# Designing a nanobody against RuvC

The target is the bacterial crossover junction endodeoxyribonuclease RuvC.

Target sequence: MATTVRILGIDPGSRKTGYGIIESSGHRNVHVANGCLSLGDGELAPRLLKILRGLSEIIEEYAPEEVAIEETFVNRANAASALVLGQARGAAICAIAGSGVPMAEYAAAQVKVAIAGNGRAEKQQVQHMVKVLLNLQDKLSPDASDALAVALTHAHVRGTRVKTGIALSKAWG

Starting nanobody, numbered sequentially along the chain: QVQLVETGGGLVQPGGSLRLSCTASGFISSYGWMTWYRQAPGKQRELVAVIHKDGGMMNYTDSVRGRFTISRDNTKNMVYLQMNSLKPEDTAVYYCNVFWDNSWGQGTQVTVSS

Every structure and binding outcome here is a computed prediction, not a measurement.

## Step 1

The nanobody takes three mutations: M to A at position 34, H to R at 52 and N to D at 102. In CDR2, H52 hydrogen-bonds to the backbone of target V113 and A114 and rests against target H156. M34 and N102 make no lasting contact. Is the variant predicted to bind more strongly or more weakly than the start?

More strongly, and it becomes the current lead. R52 keeps those contacts and adds a hydrogen bond to H156. Binder G55 gains a backbone bond to target H27, while W33 and V50 lose touch with target A116 and M129, respectively. Arginine's reach may help, but no mutation can be credited alone.

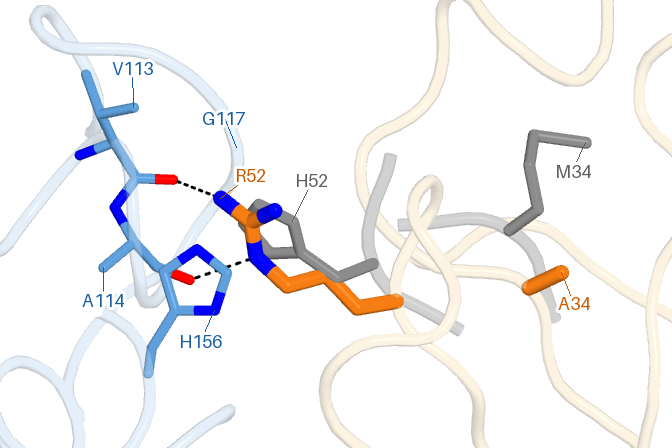
H to R at 52 and M to A at 34, with target V113, A114, G117 and H156; old side chains are gray, new ones orange and target residues blue. Dashes in these pictures mark polar contacts in a single prediction; only those that persist from model to model count as bonds in the text.

## Step 2

CDR2 changes from G to L at position 55, whose backbone bonds to target H27. Where does the variant land relative to the current lead?

Below it in predicted binding. That bond survives, but binder R52 loses its hydrogen bond to target H156, and M58 its backbone bond to H27. The loop may need glycine's flexibility.

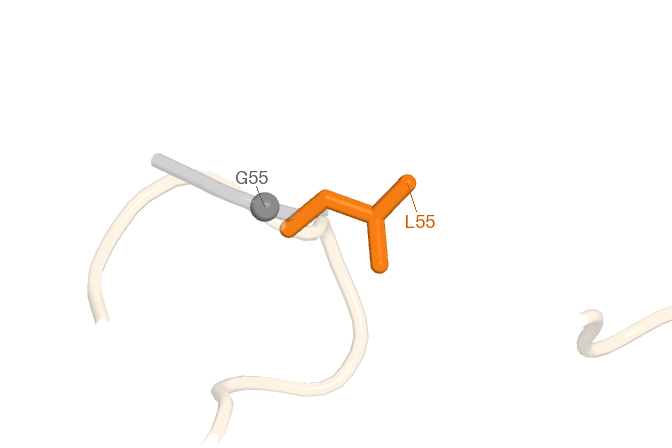
G to L at 55, with no target residue near enough to draw.

## Step 3

This step combines V to G at position 50, F to Y at 99 and W to Y at 100. V50 touches target V132. In CDR3, F99 lies against target H128 and M129, while W100 meets Q125 and bonds to the A116 backbone. Do these mutations improve binding?

No, predicted binding is far worse, with no reliable placement on the target. Lost hydrophobic surface is a plausible cause, though the three effects cannot be separated.

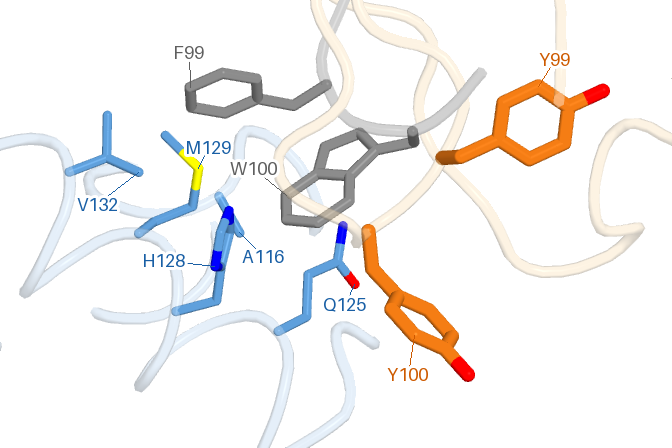
W to Y at 100 and F to Y at 99, with target A116, Q125, H128, M129 and V132.

## Step 4

The mutation is R to K at position 52, where arginine hydrogen-bonds to target V113, A114 and H156. Is this a gain-of-affinity substitution?

No, predicted affinity falls sharply. K52 rests against A114 and H156 without those bonds, and new contacts from binder W33 and W100 do not compensate. Positive charge alone seems insufficient: arginine's broad guanidinium group can bridge acceptors that lysine's amine may not.

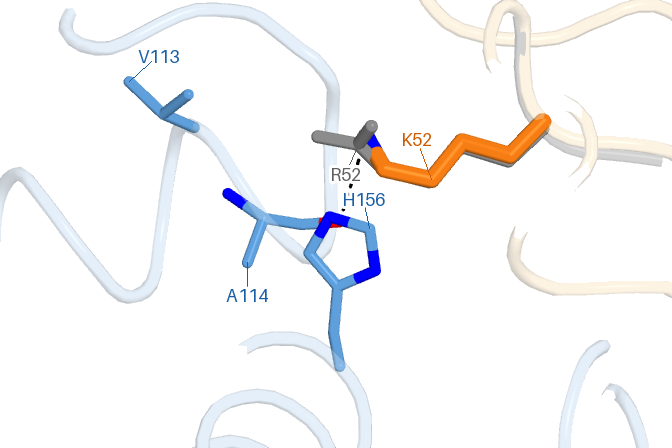
R to K at 52, with target V113, A114 and H156.

## Step 5

CDR2 changes from N to S at position 59. The asparagine hydrogen-bonds to target N135 and the backbone of V132 and L133, and also leans on L133. Which better describes the variant, a stronger binder or a weaker one?

A much weaker one in the prediction, and its binding position is uncertain. Serine probably cannot reproduce the arrangement of bonds that asparagine's amide makes.

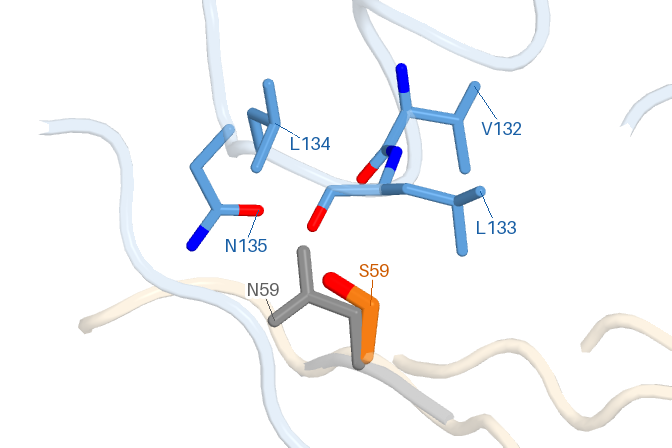
N to S at 59, overlaid on the earlier design's pose, with target V132, L133, L134 and N135.

## Step 6

Next comes D to N at position 54, a CDR2 residue that only grazes target H156. Where does this variant fall against the current lead?

Far below it in predicted binding, with no dependable docking. So faint a contact does not explain the loss. Since asparagine is similar in size, the negative charge may matter.

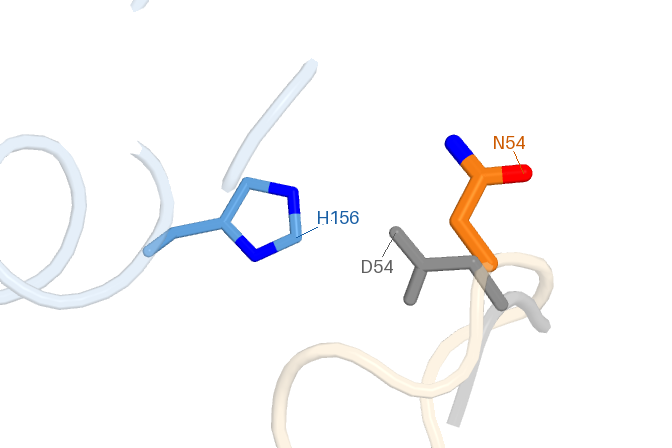
D to N at 54, with target H156.

## Step 7

The mutations are V to L at position 50, D to A at 54 and N to D at 59. V50 touches target V132, D54 brushes H156, and N59 bonds to V132, L133 and N135. Does the combination help binding?

No, it is predicted to hurt badly, and no convincing complex emerges. Aspartate cannot donate hydrogen bonds to backbone carbonyls as asparagine can, but the other mutations may share the blame.

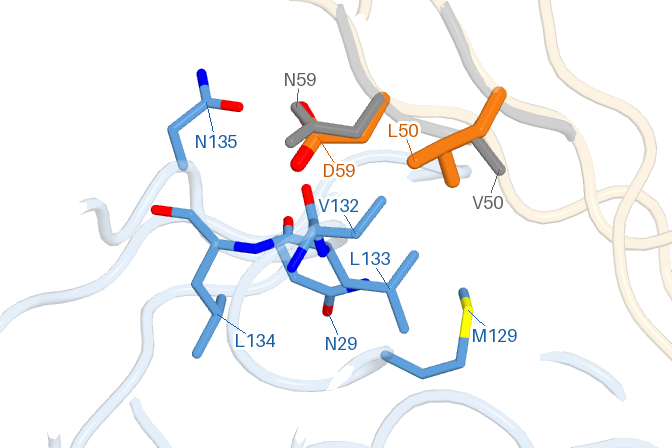
N to D at 59 and V to L at 50, overlaid on the earlier design's pose, with target N29, M129, V132, L133, L134 and N135.

## Step 8

This step makes R to L at position 52, replacing the hydrogen-bond partner of target V113, A114 and H156. Does affinity rise?

No, predicted affinity drops, though less than with lysine. L52 only skims target A114, I115 and H156. Binder D54 picks up a bond to H156, but N59 and Y60 lose theirs to target N135. Both replacements give up the bonds to the target backbone, which likely explains why both lose.

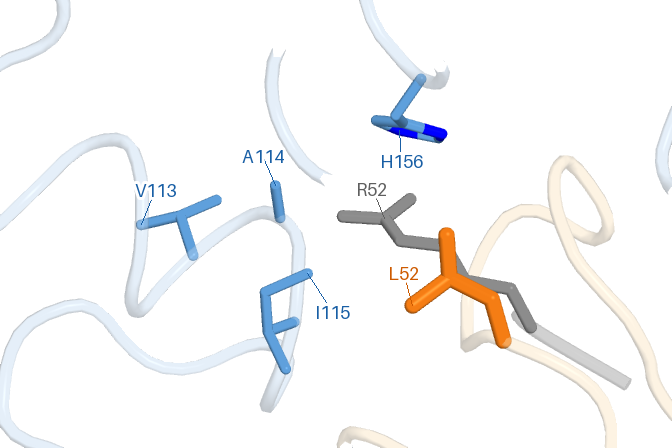
R to L at 52, with target V113, A114, I115 and H156.

## Step 9

The mutation is D to Y at position 54, at the edge of target H156. Is the result a stronger binder or a weaker one?

A far weaker one, as modelled, with no trustworthy binding position. Tyrosine adds bulk, but the smaller asparagine also loses, so the missing carboxylate is the likelier cause.

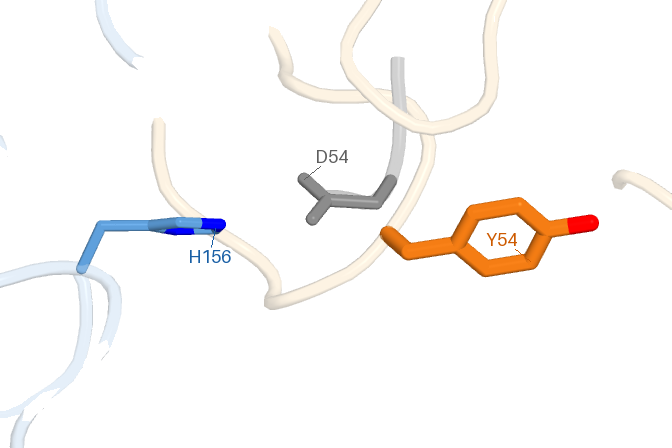
D to Y at 54, with target H156.

## Step 10

Here the change is N to R at position 59, the residue bonded to target V132, L133 and N135. Where does the variant stand beside the current lead?

Far below it in computed binding, and its placement is unresolved. Arginine has donors to spare, yet fares poorly like serine, suggesting that the site needs asparagine's particular length and geometry.

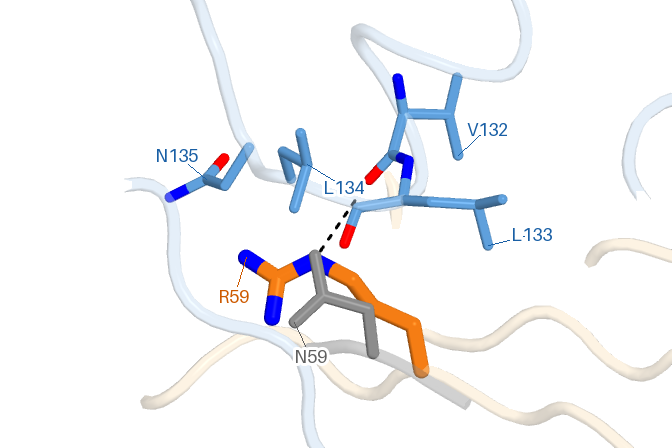
N to R at 59, with target V132, L133, L134 and N135.

## Step 11

This step joins R to K at position 52, N to R at 59 and F to W at 99. R52 bonds to target V113, A114 and H156, N59 bonds to V132, L133 and N135, and F99 contacts H128 and M129. Does binding improve?

No, it is predicted to be much worse, without a credible docked structure. The first two mutations are each damaging alone, so little can be learned about tryptophan at 99.

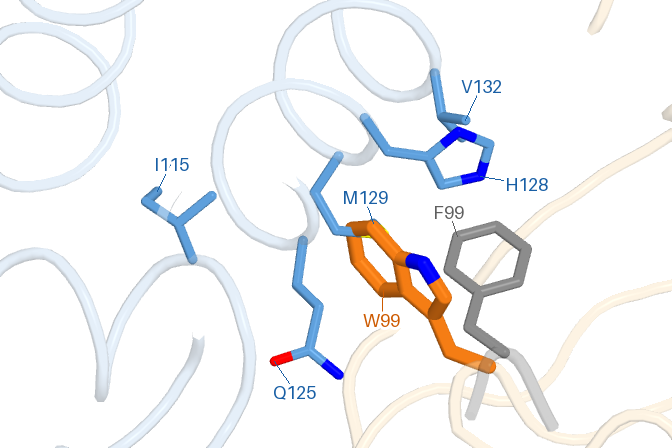
F to W at 99, overlaid on the earlier design's pose, with target I115, Q125, H128, M129 and V132.

## Step 12

The mutation is D to L at position 54, which lightly touches target H156. Is this a gain in affinity?

No, predicted affinity falls steeply and the docking is uncertain. Amide, aromatic and aliphatic replacements all lose, again pointing to the carboxylate.

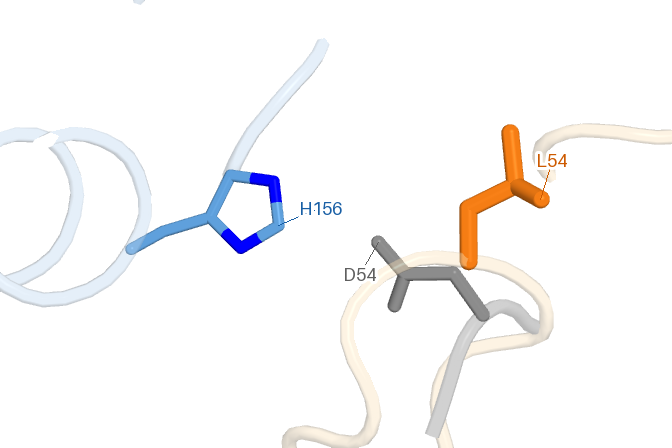
D to L at 54, with target H156.

## Step 13

CDR2 changes from G to F at position 56, whose backbone bonds to target H27. Does that make a stronger binder or a weaker one?

A stronger one in the prediction, and it becomes the current lead. F56 keeps the bond and lays its ring against target T160. Binder K53 now bonds to the target G117 backbone, D54 bonds to H156, and W100 touches H128. The ring probably covers helix surface that glycine leaves bare and may settle the loop.

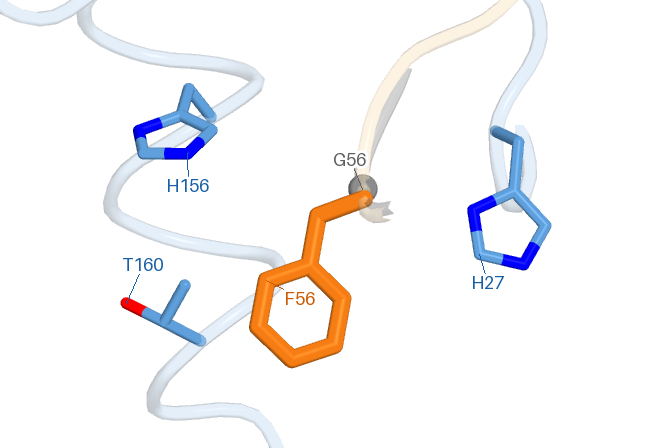
G to F at 56, with target H27, H156 and T160.

## Step 14

The mutations are D to Q at position 54, F to Y at 56 and N to H at 59. D54 bonds to target H156, F56 engages H27 and T160, and N59 bonds to V132, L133 and N135. Where does the variant land against the current lead?

Far below it in predicted binding, with no reliable pose. Positions 54 and 59 are already sensitive, so tyrosine at 56 cannot be judged.

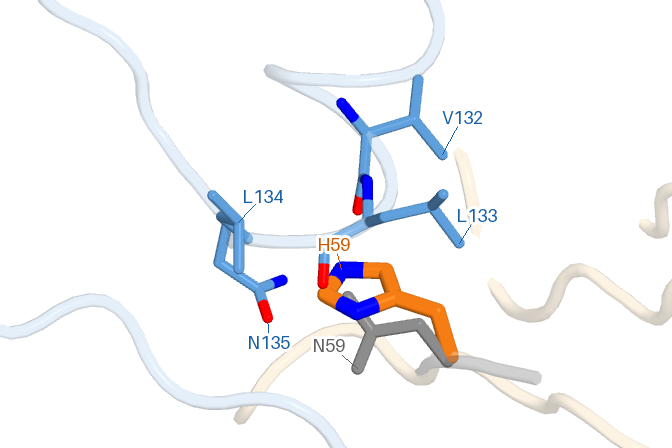
N to H at 59, overlaid on the earlier design's pose, with target V132, L133, L134 and N135.

## Step 15

CDR1 changes from I to L at position 28, which has no persistent target contact. Does this improve binding?

Yes, predicted binding improves, and the variant becomes the current lead. L28 also makes no lasting contact, so the interface does not explain the gain. An effect on CDR1's shape is possible.

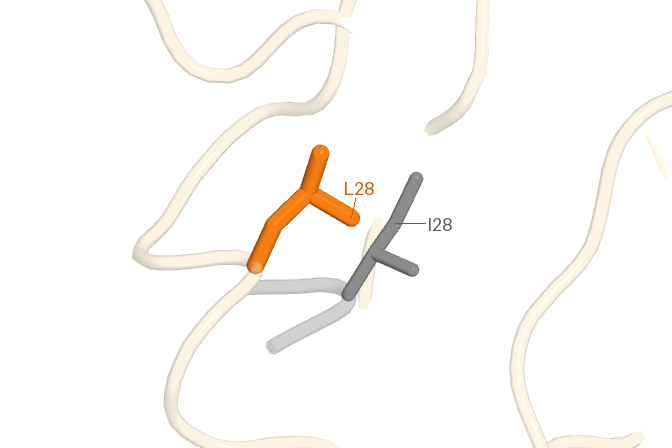
I to L at 28, with no target residue near enough to draw.

## Step 16

This step combines G to D at position 32, M to F at 58 and N to D at 59. G32 grazes target A116 and G117, M58 lies against H27 and bonds to it backbone to backbone, and N59 bonds to V132, L133 and N135. Do these mutations raise affinity?

No, predicted affinity is far lower, and the complex is poorly defined. Losing N59 could be enough, but no mutation is isolated.

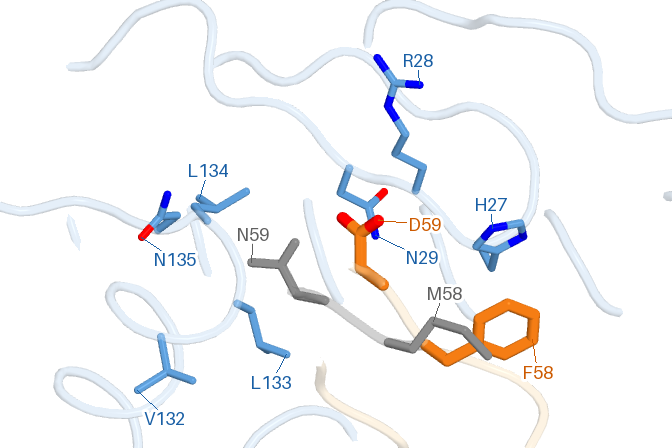
N to D at 59 and M to F at 58, with target H27, R28, N29, V132, L133, L134 and N135.

## What RuvC wants from a binder

The best design is the one from step 15: QVQLVETGGGLVQPGGSLRLSCTASGFLSSYGWATWYRQAPGKQRELVAVIRKDGFMMNYTDSVRGRFTISRDNTKNMVYLQMNSLKPEDTAVYYCNVFWDDSWGQGTQVTVSS

It carries L28, A34, R52, F56 and D102. It is predicted to bind far better than the start, with moderate confidence in the interface.

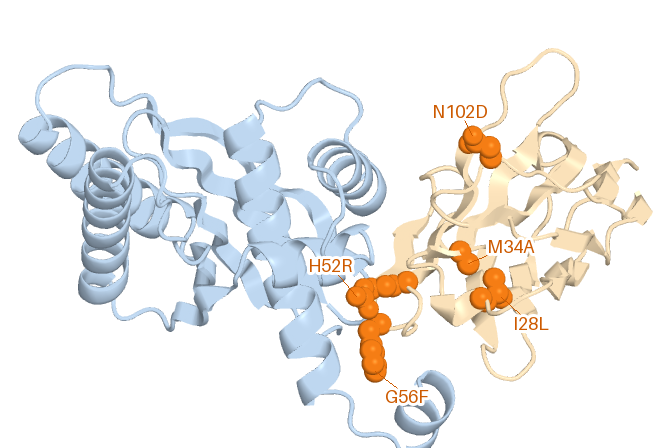
The final complex, with the target pale blue, the binder pale orange and side chains that differ from the start as orange spheres.

The predictions favor precise hydrogen bonding from CDR2: arginine at 52 for the backbone of target V113 and A114 and for H156, aspartate at 54 beside H156, and asparagine at 59 for V132, L133 and N135. They also favor glycine at 55 and phenylalanine at 56, which covers target T160 and K163, while the backbone at 55, 56 and 58 holds target H27.

Hydrophobic binder residues complete the modelled interface. W33, L47, V50, M57, F99 and W100 together cover target I115, H128, M129, V132 and L133, although none is tested alone.

The predictions argue against leucine at 55 and against replacing R52, D54 or N59, even with look-alikes such as lysine at 52 or asparagine at 54.